The target is a TfoX/Sxy family protein, or possibly one domain of it, from an unclassified Mesorhizobium.

Target sequence: MVERLRAALGQRAFTEQKMFGGTCFMLNGNMLIGTSKRGLLVRVGKAAHETAAARPHARPMEMGGRAMEGYVHVAPEGTATEADLDSWLDLALAFVETLPPKSKPAKVAKKRM

Starting binder sequence: QESEEEEEAKAREILLIFFDDDESAEGFSDRDFELLMRFLKTSGDPKAEEARKKIEEAWKKRQ

Predicted starting complex, target first:
Amino acid sequence: MVERLRAALGQRAFTEQKMFGGTCFMLNGNMLIGTSKRGLLVRVGKAAHETAAARPHARPMEMGGRAMEGYVHVAPEGTATEADLDSWLDLALAFVETLPPKSKPAKVAKKRM
Amino acid sequence: QESEEEEEAKAREILLIFFDDDESAEGFSDRDFELLMRFLKTSGDPKAEEARKKIEEAWKKRQ
């Protein structure tokens, strides 16, 4: 999966961060996709959440019985072809590319109030 | 005891989200925080200490 994502991202200025047994692919300090044994965690944003979660082999990411809005879990079957993977990556890019570039602070710089 | 594999996989995914957006922790229950802290305590990941600090801060802030 990691090699497939690298190939699909191509010449974009992305970074990879290995943590907790998975790989997080980031664009300008914002998460795009995280890999795991269970499939992909895809950041689609709140506006696309319901539509993305309704796609085949996808479901809302949940914690404590609550949806984590803007994040969708995609089972391995949902990325079986390169076209399927490209579709998910395009959805994540469409949202994450709208975000301002940042160093990815842990909300320390929250609006510089 | 619940499936250990499911709990680990859940903890990893939530940590990725929390590192991306720490406001996501506003919806966590005390059991969610306890699960994350248990996972981090046994993790050998270099980022485990940073994650623990951030999770503790988010938990305290919620109270």

Every structure and every effect on binding described here is computed, not measured.

## Variant 1: Glu23Gln and Asp45Ser

True or false: swapping in Glu23Gln and Asp45Ser makes the binder hold the target less tightly than its parent, the best design so far.

Prediction: True, it binds less tightly. The binder's Glu23, in helix 2, has no steady contact, but its loop residue Asp45 lies against target Met19 and Phe20 and hydrogen-bonds to the Phe20 backbone. The variant has no reliable pose. Shortening Asp45 is a plausible cause, though the swaps are not tested separately. The starting design remains the parent.

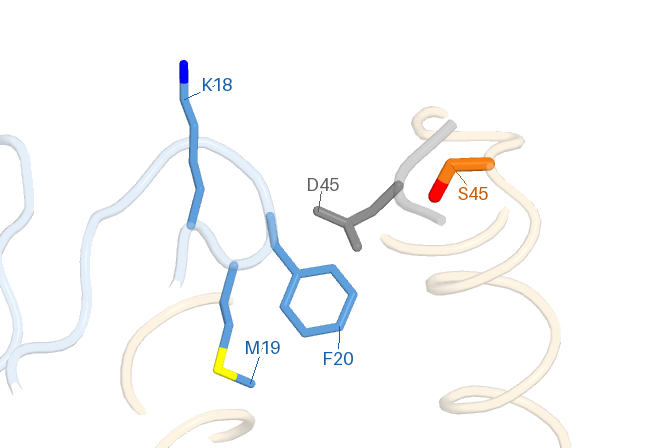
Asp45Ser beside target Lys18, Met19 and Phe20, with the old side chain gray, the new one orange and target residues blue. Each close-up shows one of several predicted models, with close polar atoms joined by dashes; the discussion ignores those that don't recur across predictions.

## Variant 2: Asp21Tyr and Lys47Tyr

Is the pair Asp21Tyr and Lys47Tyr positive, negative or null for affinity?

Prediction: Negative, most likely. In the parent, loop residue Asp21 only grazes target Tyr71, while Lys47 in helix 4 rests on target Gln17 and Met19. With both tyrosines, the binder cannot be placed with confidence. Either ring might be too bulky, and neither is kept.

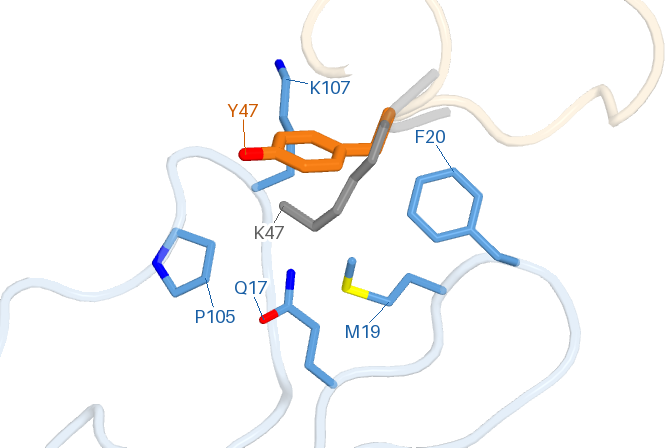
Lys47Tyr with target Gln17, Met19 and Phe20.

## Variant 3: Asp32Phe

In what direction, if any, would Asp32Phe move binding?

Prediction: Downward. The binder's Asp32, in helix 3, leans on target Met63. An aromatic ring often suits a methionine neighbor, yet this variant finds no dependable pose, so the contacts cannot say what goes amiss. Asp32 stays.

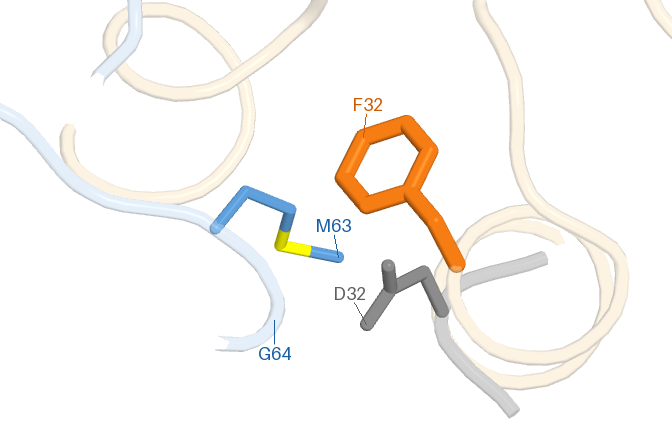
Asp32Phe, laid onto the parent's pose, near target Met63 and Gly64.

## Variant 4: Lys10Phe and Phe39Leu

Which tag fits the variant with Lys10Phe and Phe39Leu: better, worse or tie?

Prediction: Worse. The parent's Lys10, in helix 1, hardly reaches target Arg38 and Glu62, whereas its Phe39, in helix 3, sits against target Phe20. The variant's placement is uncertain. Leucine may cover Phe20 less well, but the new ring at position 10 could also be responsible. Both swaps are dropped.

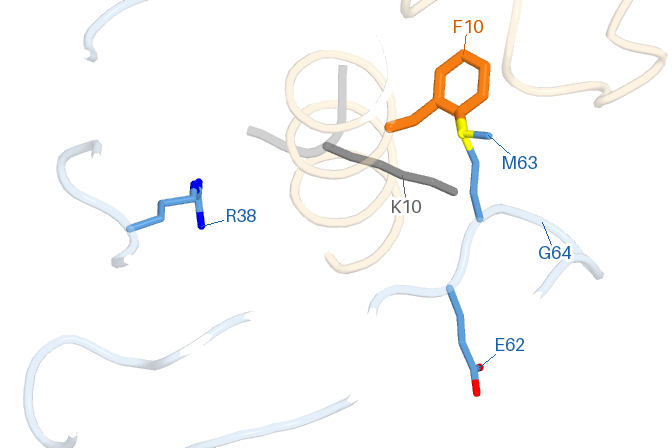
Lys10Phe near target Arg38, Glu62, Met63 and Gly64.

## Variant 5: Arg12Phe and Asp45Tyr

True or false: the variant with Arg12Phe and Asp45Tyr binds less tightly than the parent.

Prediction: False; binding is roughly equal. The binder's Arg12, in helix 1, and Asp45 both hydrogen-bond to the backbone of target Phe20. Those bonds disappear and the pose shifts. Phe12 spreads over target Met19 through Thr23, plus Gly34 and Ser36, and Tyr45 meets target Gln17 and Met19. Binder Glu5 also gains a salt bridge to target Lys37. The new contacts seem to offset the lost ones, and the parent is unchanged.

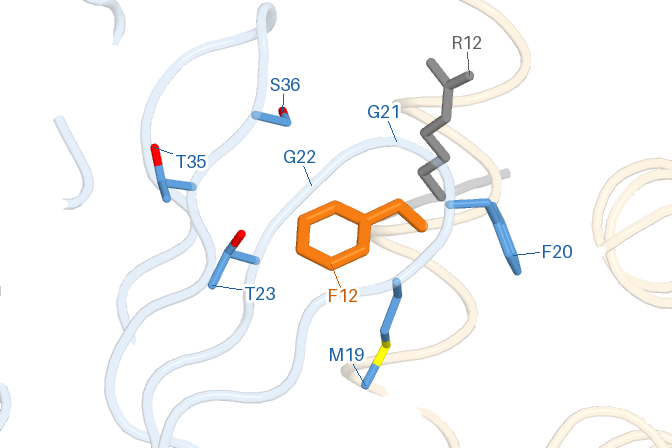
Arg12Phe with target Met19 through Thr23, Thr35 and Ser36.

## Variant 6: Arg12Glu and Ile14Ala

How would you rate Arg12Glu with Ile14Ala for affinity: positive, negative or null?

Prediction: Positive, most likely. Glu12 gives up arginine's hydrogen bond but still lies against target Phe20, and its negative charge pairs with target Lys37. Ala14, also in helix 1, touches target Met63 as isoleucine did. Binder Glu13 now nestles against target Ser36 and Leu41, and binder Ala51 against Phe20. The salt bridge is an appealing explanation, though this variant cannot divide the credit. It becomes the parent.

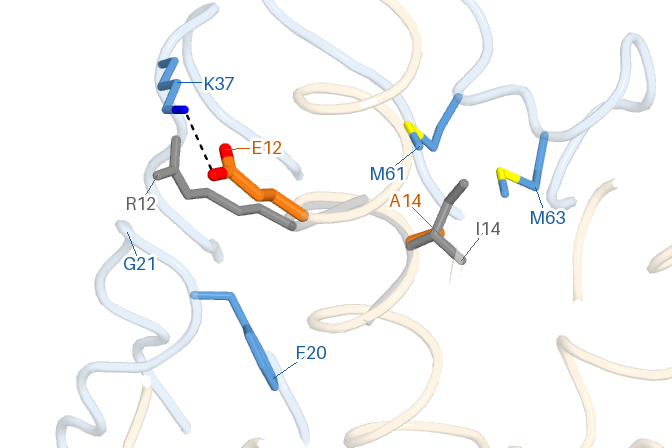
Arg12Glu and Ile14Ala with target Phe20, Lys37, Met61 and Met63.

## Variant 7: Asp45Pro

Which way, if at all, does Asp45Pro move binding?

Prediction: Sharply downward. Proline cannot reproduce aspartate's hydrogen bond to the target Phe20 backbone, and no trustworthy pose emerges. Since the Tyr45 variant loses that bond and still ties, proline's constraint on the binder's loop may matter too. Asp45 is retained.

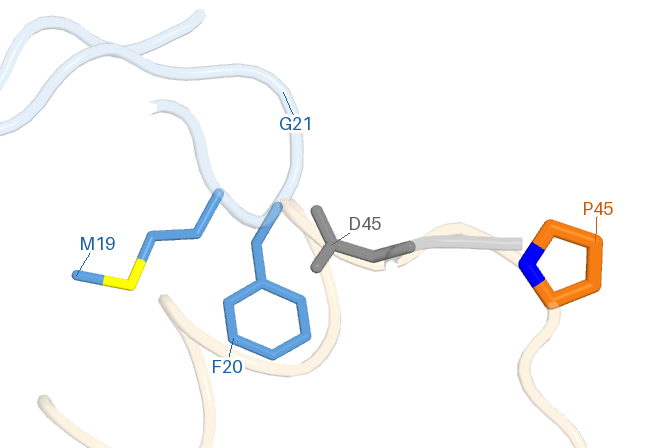
Asp45Pro, laid onto the parent's pose, beside target Met19, Phe20 and Gly21.

## Variant 8: Glu13Pro

Better, worse or tie: what is the tag for Glu13Pro?

Prediction: Worse, by a wide margin. The binder's Glu13 hydrogen-bonds to target Ser36, forms a salt bridge with Arg38 and lies against Leu41 and Met61. Proline removes the carboxylate and may also kink helix 1. The variant has no settled pose and is discarded.

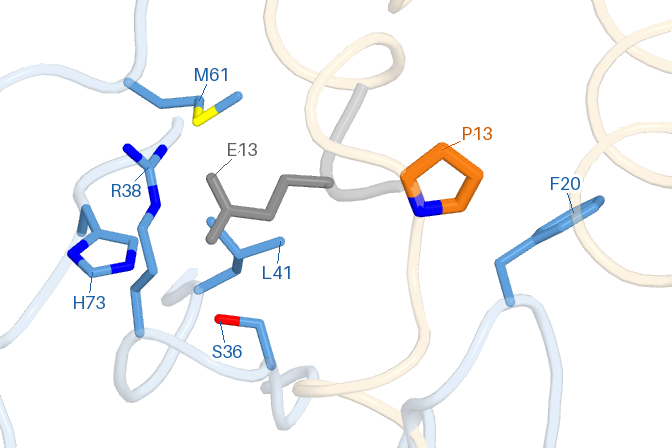
Glu13Pro, laid onto the parent's pose, among target Ser36, Arg38, Leu41, Met61 and His73.

## Variant 9: Lys10Glu

True or false: the Lys10Glu variant binds less tightly than the parent.

Prediction: False; it binds far more tightly. Lys10 only brushes target Arg38, Met61 and Met63. Glu10 settles against Met63 and hydrogen-bonds to the backbone of target Gly64, probably anchoring helix 1 to that loop. Removing a positive charge near Arg38 may help as well. Further along, binder Ile17 gains target Met31, while binder Asp20 trades contacts with target Arg43 and Tyr71 for Met26 and Asn30. This is the new parent.

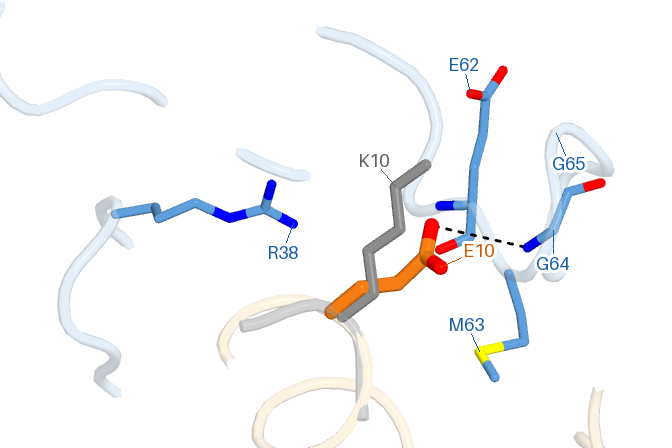
Lys10Glu with target Arg38 and Glu62 through Gly65.

## Variant 10: Glu12Arg

Is the reversion Glu12Arg positive, negative or null for affinity?

Prediction: Negative, most likely. Arginine regains its hydrogen bond to the target Phe20 backbone but forfeits the salt bridge to target Lys37. Both side chains lie against Phe20, so this lone swap suggests that the charge pair is worth more than the backbone bond. Glu12 stays.

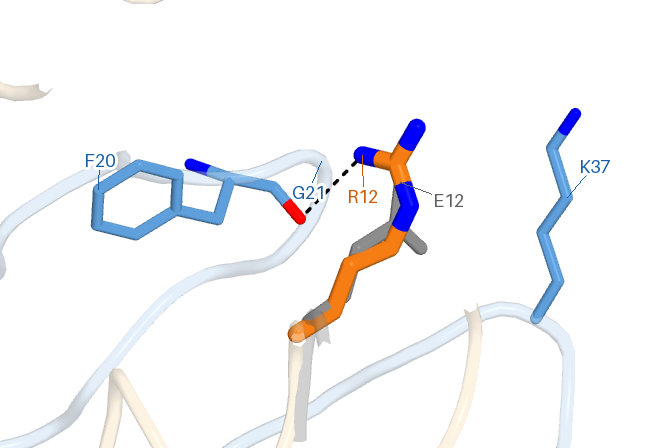
Glu12Arg beside target Phe20, Gly21 and Lys37.

## Variant 11: Leu35Glu

In what direction, if any, would Leu35Glu shift binding?

Prediction: Steeply downward. The binder's Leu35, in helix 3, makes a hydrophobic contact with target Met63. With glutamate there, the pose becomes doubtful, perhaps because a charge is costly in this greasy spot or unsettles the binder's fold. Leucine is kept.

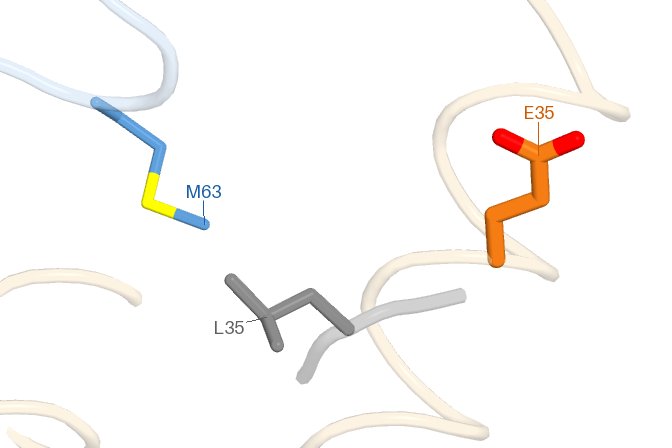
Leu35Glu, laid onto the parent's pose, next to target Met63.

## Variant 12: Leu15Met

Would you tag Leu15Met better, worse or tie?

Prediction: Much worse. Leu15, in the binder's helix 1, presses on target Phe20. Methionine is also hydrophobic, yet the variant yields no credible pose. Leucine's branched shape may matter, but the contacts do not explain so large a drop. The parent stands.

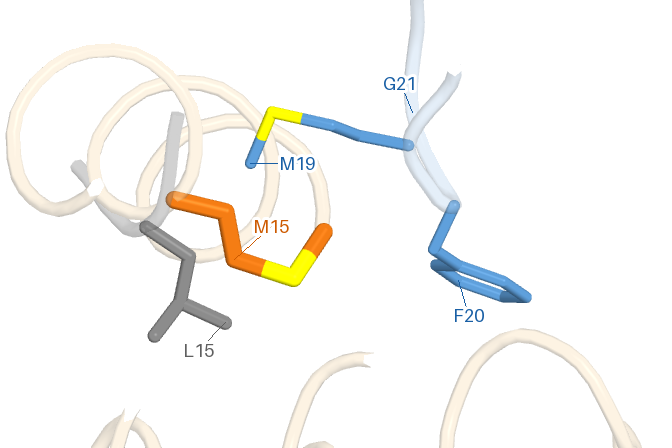
Leu15Met beside target Met19, Phe20 and Gly21.

## Variant 13: Phe19Met and Ser29Gln

True or false: Phe19Met with Ser29Gln leaves binding weaker than the parent's.

Prediction: False; the variant binds more tightly. The binder's new Met19, in helix 1, rests on the target's own Met19, as phenylalanine did. In a binder loop, Gln29 lies against target Arg66, to which serine made a hydrogen bond. The partners are unchanged, so the contacts reveal neither why the pair helps nor which swap matters. Both carry forward.

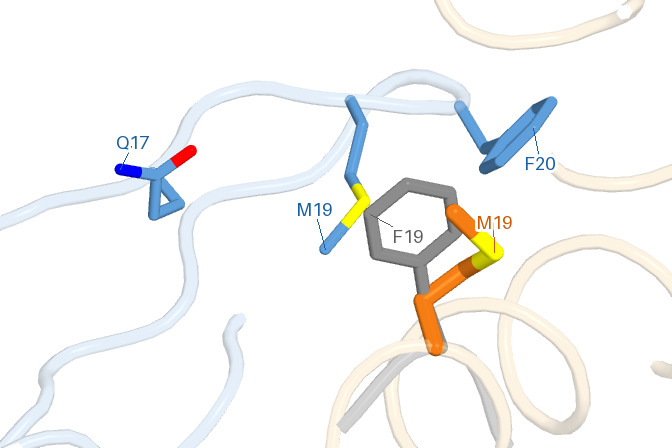
Phe19Met with target Gln17, Met19 and Phe20.

## Variant 14: Glu13Phe

How does Glu13Phe rate for affinity: positive, negative or null?

Prediction: Strongly negative, most likely. The ring lodges among target Ser36, Leu40, Leu41, Met61 and His73, but loses glutamate's hydrogen bonds to Ser36 and His73 and its salt bridge to Arg38. Neighboring binder Glu12 also lets go of target Phe20 and Lys37. Packing apparently cannot replace this polar network, and Glu13 remains.

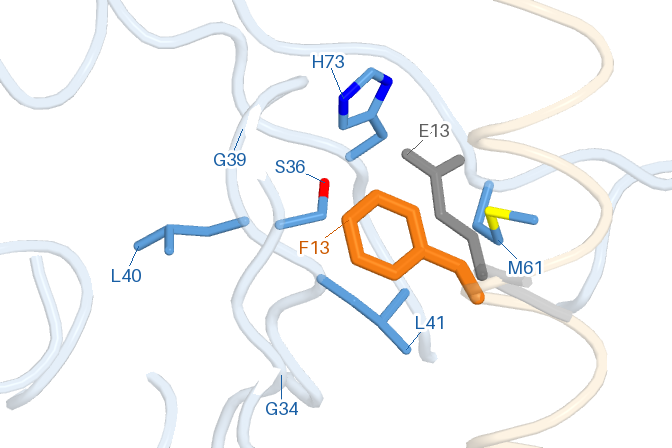
Glu13Phe among target Ser36, Leu40, Leu41, Met61 and His73.

## Variant 15: Ala14Thr

Where, if anywhere, does Ala14Thr take binding?

Prediction: Far downward. The parent's Ala14 just skims target Met61, Met63 and Met68, and the threonine variant cannot be positioned reliably. Size alone is an unlikely reason, since the starting design accommodates isoleucine here. A hydroxyl among methionines, or threonine's weak preference for helices, may be the trouble. Alanine stays.

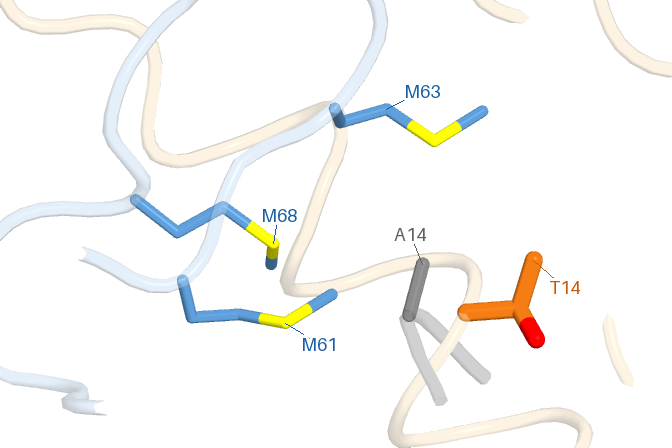
Ala14Thr, laid onto the parent's pose, facing target Met61, Met63 and Met68.

## Variant 16: Asp20Ile

Is Asp20Ile better, worse or a tie?

Prediction: Better. Asp20, at the end of the binder's helix 1, has salt bridges to target Arg43 and Lys102 and a hydrogen bond to the target Met31 backbone. Isoleucine surrenders these, keeps its own backbone bond to Lys102, and tucks against target Met19, Cys24, Met26 and Met31. Binder Leu16 leaves target Leu41 and gains Thr23 and Gly34, and binder Gln29 adds a hydrogen bond to target Arg66. Covering the sulfur-rich hydrophobic patch seems to outweigh the lost polar contacts. This variant becomes the parent.

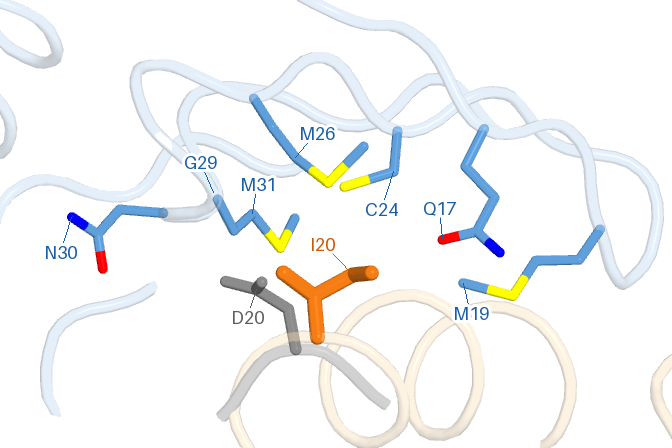
Asp20Ile with target Met19, Cys24, Met26, Asn30 and Met31.

## Variant 17: Glu10Lys and Gln29Ser

True or false: the variant with Glu10Lys and Gln29Ser binds less tightly than the parent.

Prediction: True, it binds less tightly. Lys10 loses glutamate's hold on target Met63 and Gly64, and Ser29 has no steady contact where glutamine engaged target Arg66. Binder Arg31 no longer sits near the like-charged Arg66, but any relief appears insufficient. Variant 9 points to position 10 as a contributor, while the share of position 29 is unknown. Neither swap is kept.

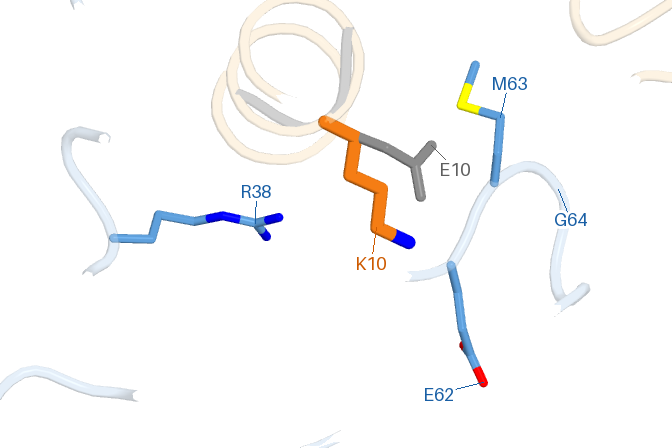
Glu10Lys near target Arg38, Glu62, Met63 and Gly64.

## What this target wants from a binder

The best design is variant 16, carrying Lys10Glu, Arg12Glu, Ile14Ala, Phe19Met, Asp20Ile and Ser29Gln. It has a confidently modelled interface and is predicted to bind far better than the start.

Final binder sequence: QESEEEEEAEAEEALLIFMIDDESAEGFQDRDFELLMRFLKTSGDPKAEEARKKIEEAWKKRQ

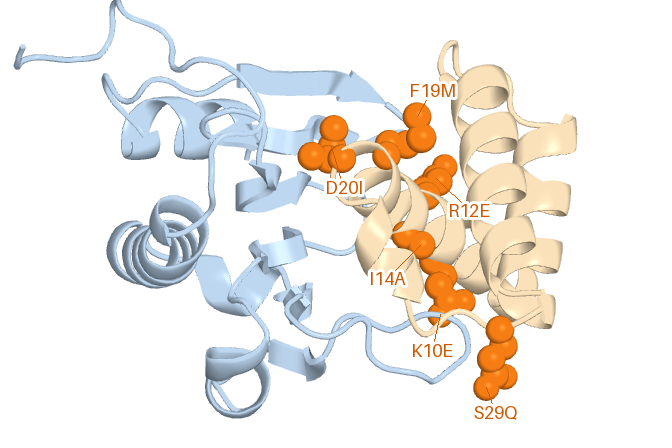
The final complex, with the target pale blue, the binder pale orange and side chains that differ from the start as orange spheres.

The predictions favor a binder whose helix 1 carries three glutamates: Glu10 for the target's Gly64 backbone, Glu12 for its Lys37, and Glu13 for its Ser36, Arg38 and His73. Further along, they favor hydrophobic side chains, with Ile20 on the target's patch of Met19, Cys24, Met26 and Met31, flanked by binder Leu16, Ile17 and Met19.

Two target loop residues gather much of the remaining packing. Target Phe20 is surrounded by binder Leu15, Phe39, Leu40, Lys47 and Ala51, with Asp45 bonding to its backbone. Target Met63 is met by binder Phe28, Asp32, Leu35 and Leu36, with Gln29 engaging target Arg66 nearby.

The predictions argue against positive charge at binder positions 10 and 12, proline at 13 or 45, phenylalanine at 13 or 32, and polar replacements for Ala14 or Leu35. They also favor leaving Leu15 alone, since even methionine there is computed to bind far more weakly.